# Reshaping a nanobody's grip on archaeal Rpo5

The target is Rpo5, a subunit of the RNA polymerase that transcribes genes in archaea. The binder is a nanobody, a single antibody domain that reaches its target mainly through three variable loops, CDR1 to CDR3. No experiment stands behind what follows: the structures and the effects on binding were all computed, and none was measured.

Target, Rpo5: MSEEPETVQVFNVLNHELVPVHEVLDEDEAKALMARYGVKEDQLPKIQVADPAARAAGARPGDIIRVVRMSPTAGKAVAYRFVVEY

Starting nanobody: QVQLQESGGGLVQAGDSLRLSCAASGRTSSNLTMGWFRQAPGKEREFVAASDRYTYYPDSVKGRFTISRNNAKNTVYLQMNSLKPEDTAVYYCVADLNDPDEGFVPPEEMKYWGQGTQVTVSS

Co-folded model of the target and the binder:
Amino acid sequence: MSEEPETVQVFNVLNHELVPVHEVLDEDEAKALMARYGVKEDQLPKIQVADPAARAAGARPGDIIRVVRMSPTAGKAVAYRFVVEY
Amino acid sequence: QVQLQESGGGLVQAGDSLRLSCAASGRTSSNLTMGWFRQAPGKEREFVAASDRYTYYPDSVKGRFTISRNNAKNTVYLQMNSLKPEDTAVYYCVADLNDPDEGFVPPEEMKYWGQGTQVTVSS
């Protein structure tokens, strides 16, 4: 029984769990976000629908994705992107 | 790793103007997003203004408050005109180092907060 595969998997799991989570906002959440801050769709940073993270989240053009990542020094970080198809 | 220093608060009369400043130092970048929150006694923190490639304001201050920045000094300003007693609050500078092209960070989710500067508007 070797411990090496588990040690490698532990490091890989930690690295993978630092990868940002992408979640599609529903219509009400998206409207609330834009209204709360006075932000418009064209002011949001873009992500292509073909982007692997957008695809994994099941996003469609016109959706807003919430990106949740672990910051190296400050913990959880949240950001939003608008899904486009070019 | 970012330090924020607010200045410019004080006591003013209703109808007056006041300009707040906030300088960022430490590990900054050209893509630093900066903004302002305020908190009146007994109330929740309230978003006031933010600046990245665009400027953002809630309806409560739109038209009266203007955020601007000097990127060479990593300094953001809040020009507050036509002040009202309900604008009385501690004003906090906020900032985040995220690349704005990689995502919009809601101002209350920003990592760096100043200690605040008191603005008091008397009637």

Residues are numbered sequentially along each chain, not by an antibody scheme.

In the starting model, CDR3 did most of the work. Its F104 sat against the target's Y37, L44 and Y80, and its backbone hydrogen-bonded with the backbone of Y80. Next to it, P106 lay on Y37 and Y80, and P107 on Y37. E108 formed a salt bridge with the target's R36 and a hydrogen bond to Y37, also resting against that ring. E109 touched V78, K111 lay near A74, and the backbone of E102 hydrogen-bonded to R81. From CDR2, Y54 covered Q43 while Y56 covered V39 and Q43. The framework residue F47 added a contact with Y37.

The surface is therefore mostly greasy and aromatic, with basic residues around it. Each design below was compared with the working design, meaning the best one found up to that point.

## Y54N + F104P

This design replaced Y54 in CDR2 with asparagine and F104 in CDR3 with proline. Together the changes were predicted to impair binding, so the starting nanobody remained the working design. Y54 had covered the target's Q43, and F104 had filled the space between Y37, L44 and Y80. The model gave no dependable placement for the new side chains. Both changes remove an aromatic ring, which probably cost contact area, but the pair cannot show which loss mattered more.

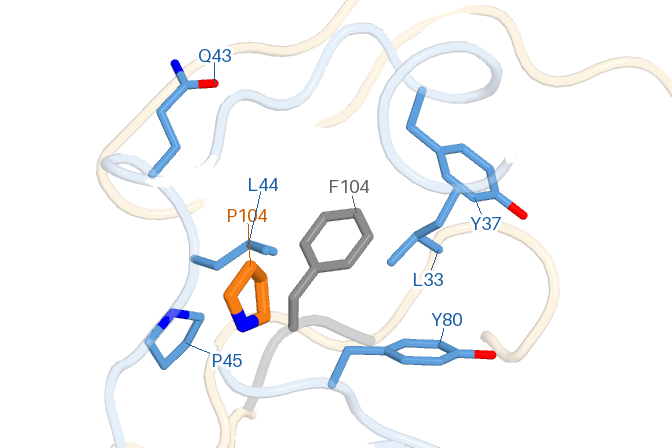
F104P on the binder, laid onto the earlier design's pose, near target residues Y37, L44 and Y80; the old side chain is gray, the new one orange and the target blue. Only one of the repeated predictions is pictured each time, with dashes for its possible hydrogen bonds; the text counts only contacts that most of the models share.

## P106F

Here P106, in the middle of CDR3, became phenylalanine. The change was disfavored by the calculation, and the working design stayed as it was. The proline had rested against the target's Y37 and Y80, both aromatic. Phenylalanine could in principle suit such neighbors, yet the modelled complex became uncertain. A likely reason is size: the larger ring may not fit where the compact proline did.

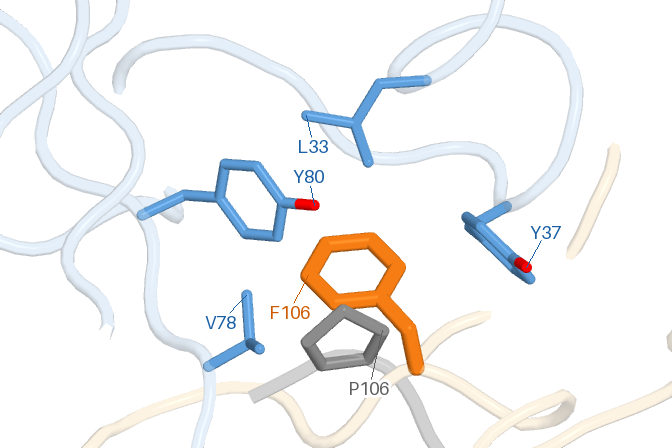
P106F on the binder, with target residues Y37, V78 and Y80.

## F104M

F104 was next changed to methionine, which is also greasy but flexible and not aromatic. This was predicted to be damaging, and the working design did not change. The original ring had touched Y37, L44 and Y80 on the target, while the methionine had no reliable modelled position. Since the new side chain is still hydrophobic, the loss hints that this site favors a flat aromatic ring over greasiness alone.

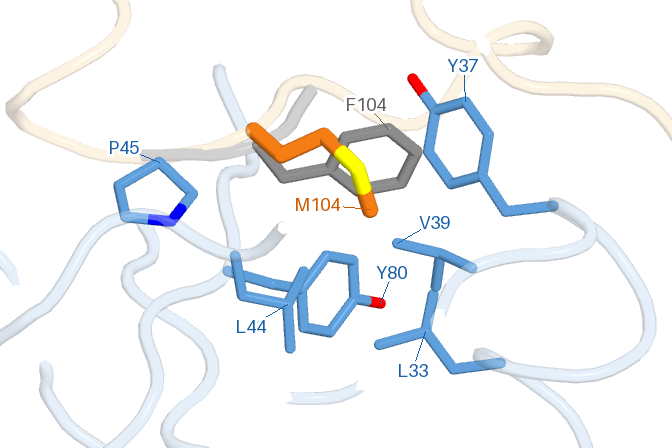
F104M on the binder, with target residues Y37, L44 and Y80.

## F104V + E109W

This design made F104 a valine and, further along CDR3, turned E109 into tryptophan. The combination was expected to reduce affinity, and it was not carried forward. F104 had its contacts with Y37, L44 and Y80, while E109 had lain against the target's V78. Neither replacement was placed with confidence. Valine is much smaller than phenylalanine and has no ring, which may explain part of the loss. The effect of the tryptophan cannot be separated from it.

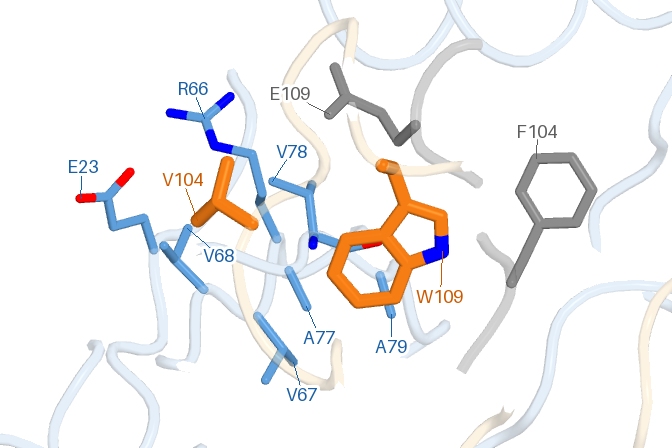
F104V and E109W on the binder, laid onto the earlier design's pose, near target residues A77, V78 and A79.

## F104Y

At the same position, F104 became tyrosine, which keeps the aromatic ring and adds a hydroxyl group. This change was predicted to be tolerated, with binding about the same as before. With no gain to carry forward, phenylalanine stayed in the working design. The tyrosine still lay against the target's L44 and Y80 and kept the backbone hydrogen bond with Y80. It picked up P45 and gave up Y37. Preserving the ring probably preserved most of what the site needs.

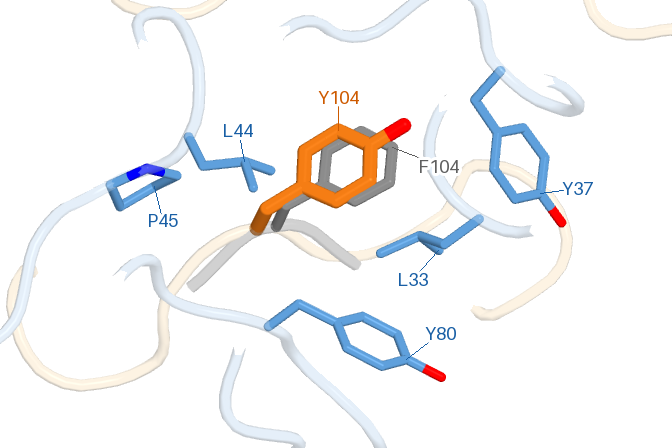
F104Y on the binder, with target residues L44, P45 and Y80.

## Y57F + P107I

Two positions changed here: Y57 in CDR2 to phenylalanine, and P107 in CDR3 to isoleucine. The pair was predicted to impair binding and was set aside. Y57 had made only light contact with the target's Y37, whereas P107 had rested squarely on that same residue. The model was unsure of both new side chains. Isoleucine is as greasy as proline but lacks its rigid ring, a plausible source of trouble, though the design cannot assign the loss to either change.

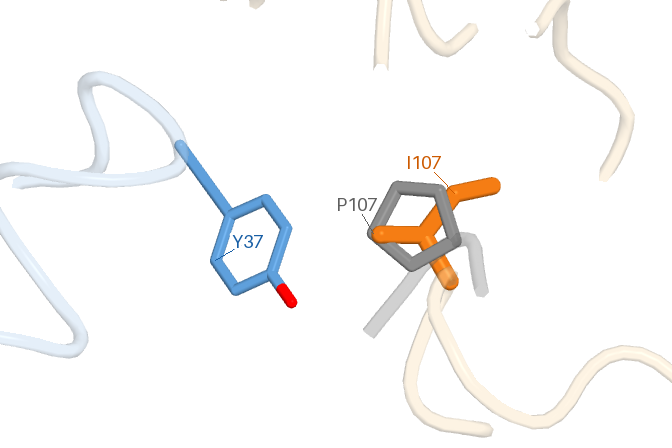
P107I on the binder, laid onto the earlier design's pose, beside target residue Y37.

## P107D

P107 alone was then replaced with aspartate. The calculation disfavored it, leaving the working design unchanged. In place of a compact, nonpolar side chain against the target's Y37, the change offered a negatively charged one, and the resulting pose was not trustworthy. A charge is generally a poor substitute for a nonpolar contact with an aromatic ring, which may be why the design fared worse.

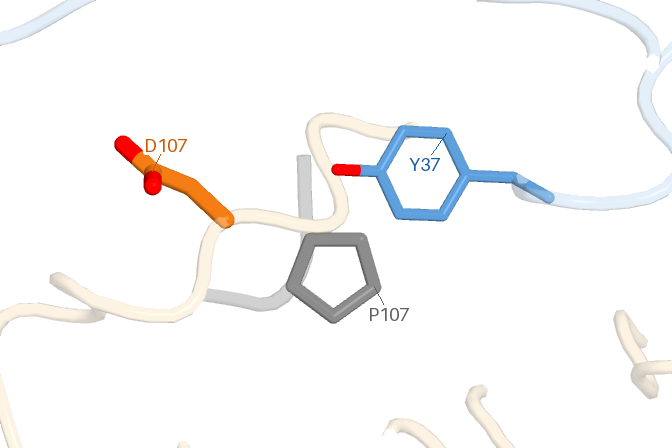
P107D on the binder, laid onto the earlier design's pose, beside target residue Y37.

## F104I

This design put isoleucine at position 104. It was predicted to be damaging, and F104 was retained. Isoleucine is hydrophobic and fairly bulky, but it has no aromatic ring to set against the target's Y37 and Y80, and the model lost confidence in the arrangement. The result fits what methionine showed at this position: a greasy side chain without a ring did not appear to be enough.

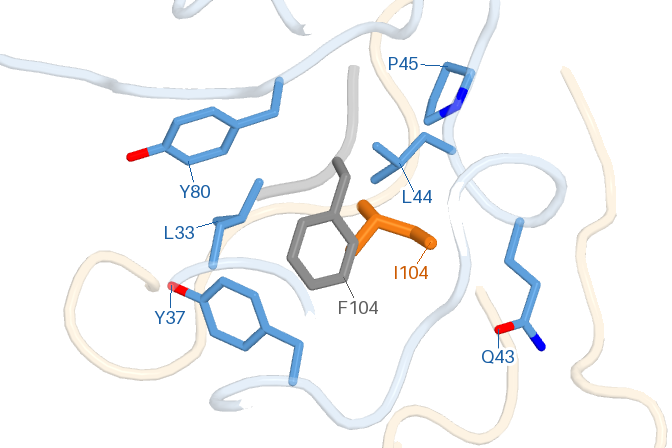
F104I on the binder, with target residues Y37, L44 and Y80.

## L97N

The change here was L97, near the start of CDR3, to asparagine. It was predicted to improve binding, and it was carried forward into the working design. Neither the leucine nor the asparagine had a steady contact with the target, so the interface does not explain the gain. An indirect effect, perhaps on the loop itself, is possible, but the model does not show one.

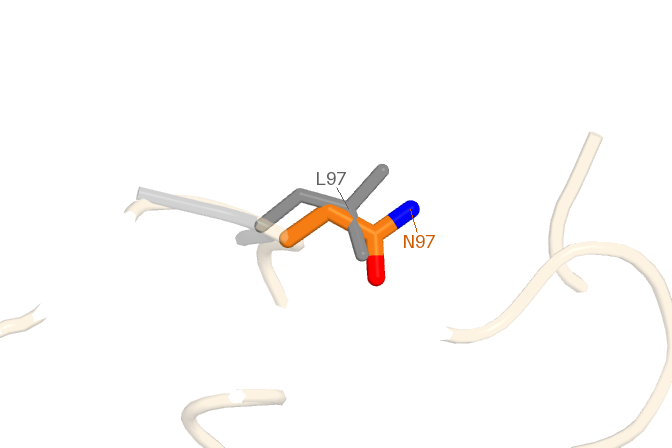
L97N on the binder, with no target residue close enough to be drawn.

## R53S + E102L

On the L97N background, R53 in CDR2 became serine and E102 in CDR3 became leucine. This pair was predicted to be strongly damaging, and neither change was kept. Before it, R53 had only brushed the target's P45, and E102 had only lightly touched R81. Such modest contacts do not readily account for so large a drop. Losing the negative charge of E102 beside a basic residue may have contributed, but R53S changed at the same time.

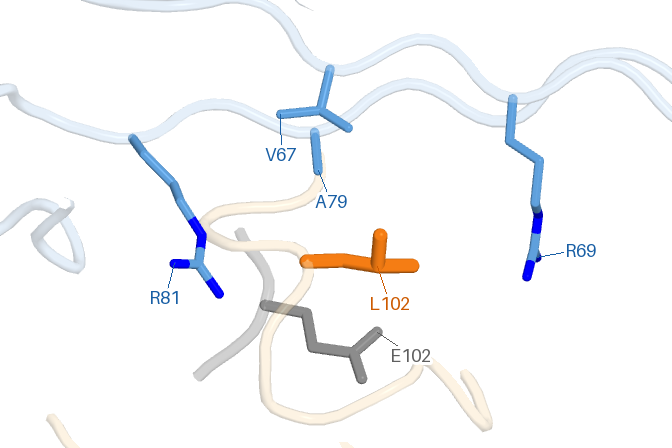
E102L on the binder, with target residues V67, R69 and R81.

## P106I + E108Q

This design changed two CDR3 residues, P106 to isoleucine and E108 to glutamine. A large loss of affinity was expected, so the working design still carried only L97N. P106 had lain against the target's Y37 and Y80. E108 had paired its charge with R36 and hydrogen-bonded to Y37. Glutamine is close in size to glutamate but neutral, so it cannot form that salt bridge. This is a reasonable suspect, although the proline was lost as well.

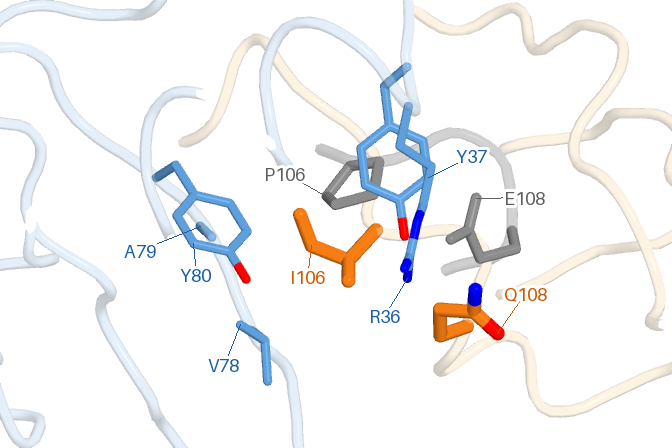
P106I and E108Q on the binder, with target residues R36, Y37 and Y80.

## M110F

M110, toward the end of CDR3, was replaced with phenylalanine. The change was predicted to be highly advantageous, and it joined L97N in the working design. As with L97N, the contacts offer no explanation: neither the old side chain nor the new one held a steady contact with the target. The larger aromatic side chain might support the binder's own loop, but that remains a guess.

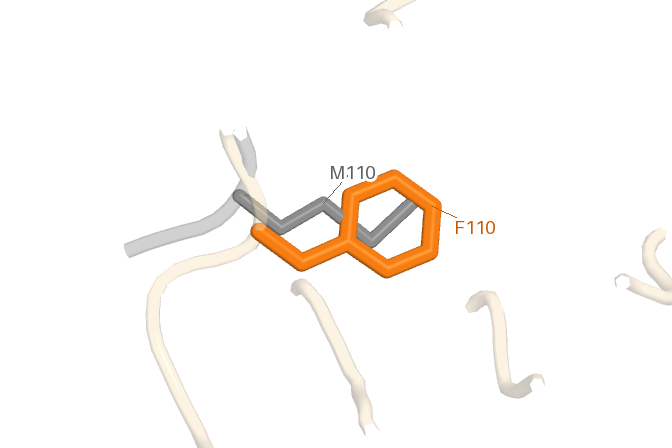
M110F on the binder, with no target residue close enough to be drawn.

## Y54F + P100Y

Two loops changed together, with Y54 in CDR2 becoming phenylalanine and P100 in CDR3 becoming tyrosine. The pair was strongly favored by the calculation, and both changes entered the working design.

F54 kept the old contact with the target's Q43 and added V39. At position 100, the proline had only grazed P45, while the tyrosine lay against R69 and A77. Neighbors shifted too. E102 now touched V67 and formed a salt bridge with R69, and Y56 reached Y37, while F104 let go of Y37. The larger aromatic side chain at 100 probably added useful contact area, but the two changes were never tested apart, so the credit is shared.

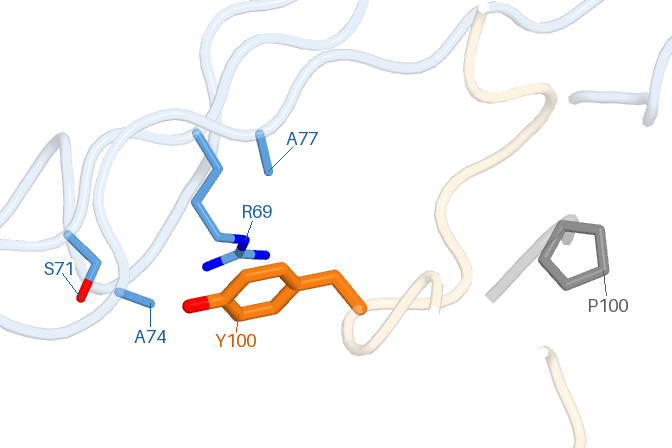
P100Y on the binder, with the old binder laid onto the new pose, near target residues R69, A74 and A77.

## P107D on the new background

Aspartate was tried again at P107, now in the design carrying all four accepted changes. It was predicted to be severely damaging, and the proline stayed. P107 still rested on the target's Y37, and its replacement again left the model without a credible pose. The altered surroundings did not make a charge acceptable here, consistent with a site that prefers a nonpolar side chain.

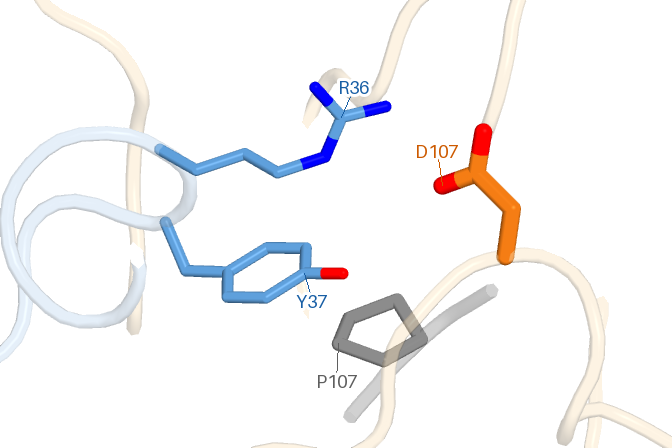
P107D on the binder, laid onto the earlier design's pose, near target residues R36 and Y37.

## E102L + F104D

This design turned E102 into leucine and F104 into aspartate. Binding was predicted to suffer greatly, and the working design was unaffected. E102 had been touching the target's V67 and holding a salt bridge with R69. F104 had been nestled among V39, L44, P45 and Y80, with its backbone bonded to that of Y80. The changes took a charge away from a basic neighbor and put one into a greasy site, a poor match on both counts, though their separate costs are unknown.

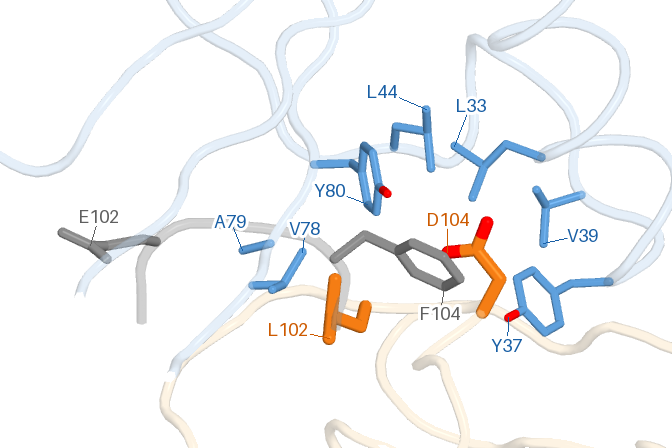
E102L and F104D on the binder, laid onto the earlier design's pose, near target residues V39, L44 and Y80.

## Y57F

Y57 in CDR2 became phenylalanine, this time alone. The calculation disfavored it, and tyrosine was retained. Both side chains made the same light contact with the target's Y37 and G38, and F104 even regained its contact with Y37. The listed contacts therefore do not explain the loss. The only chemical difference is the missing hydroxyl group, so that polar group may matter in a way the contacts do not capture.

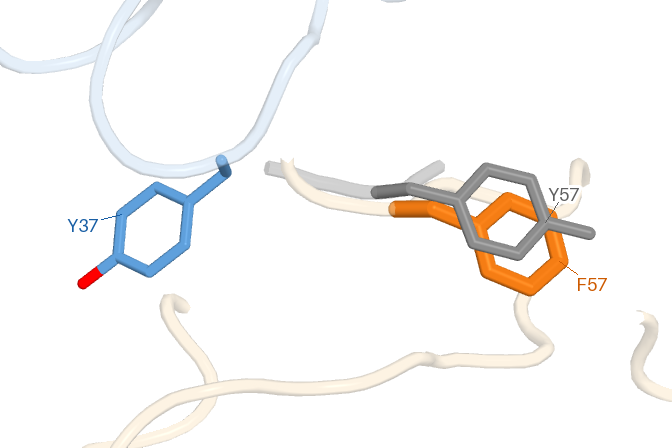
Y57F on the binder, beside target residue Y37.

## P107V

Finally, P107 was changed to valine, a small and greasy residue. It was predicted to be strongly damaging, so proline kept its place. P107 had lain on the target's Y37, and the model could not position the valine reliably. Valine is nonpolar, so polarity cannot be the whole story at this site. Proline's rigid ring may help hold the loop in a suitable shape.

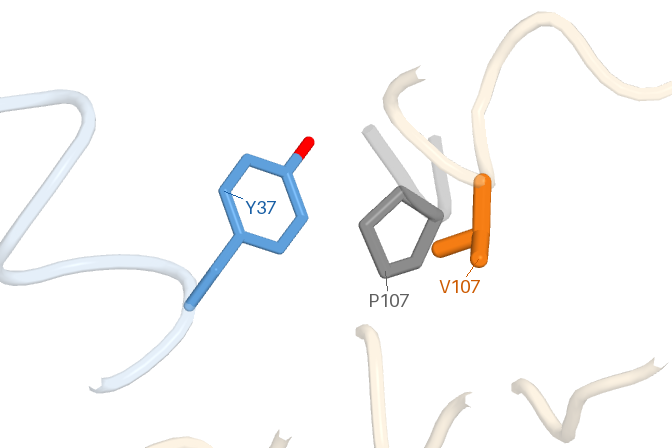
P107V on the binder, beside target residue Y37.

## The best design

The best design overall combined Y54F, L97N, P100Y and M110F. It was predicted to bind far better than the starting nanobody, with a confidently modelled interface.

Final nanobody: QVQLQESGGGLVQAGDSLRLSCAASGRTSSNLTMGWFRQAPGKEREFVAASDRFTYYPDSVKGRFTISRNNAKNTVYLQMNSLKPEDTAVYYCVADNNDYDEGFVPPEEFKYWGQGTQVTVSS

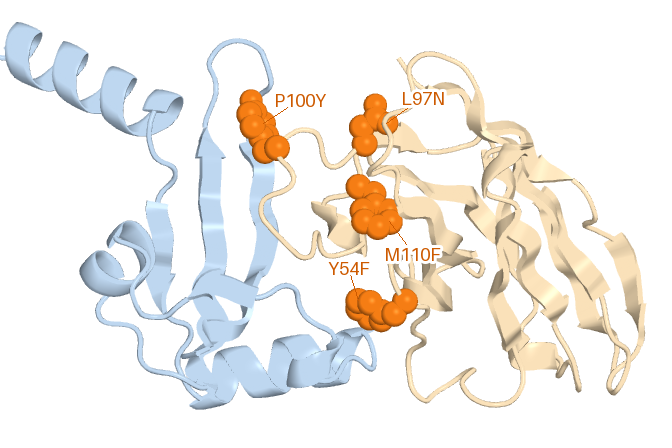
The whole final complex, with the target in pale blue, the binder in pale orange and the side chains that differ from the start as orange spheres.

## What this target wants from a binder

The predictions favor a CDR3 that sets an aromatic ring at position 104 into the greasy site formed by the target's V39, L44, P45 and Y80. Phenylalanine and tyrosine were about equal there. Methionine and isoleucine fell short on their own, and the designs with proline, valine or aspartate also lost, though each carried a second change.

Prolines are favored at 106 and 107, against Y37 and Y80. At 107, aspartate and valine each failed alone, so being nonpolar does not seem sufficient. At 106, phenylalanine failed alone, while isoleucine failed only in company with E108Q.

Around this greasy center, acidic side chains suit the target's basic residues: E108 faces R36, and E102 faces R69 in the final model. Keeping both is the cautious choice, but neither was neutralized alone, so their individual worth is uncertain.

Aromatic residues at 54 and 100 look promising, the first over V39 and Q43, the second over R69 and A77. Their gain was predicted only for the pair. Tyrosine is favored over phenylalanine at 57, for reasons the contacts leave open.

L97N and M110F are reminders that positions without a steady target contact can still matter in the predictions. What the predictions advise against is placing a charge at 107, swapping the ring at 104 for a merely greasy side chain, or treating the prolines as interchangeable with other nonpolar residues.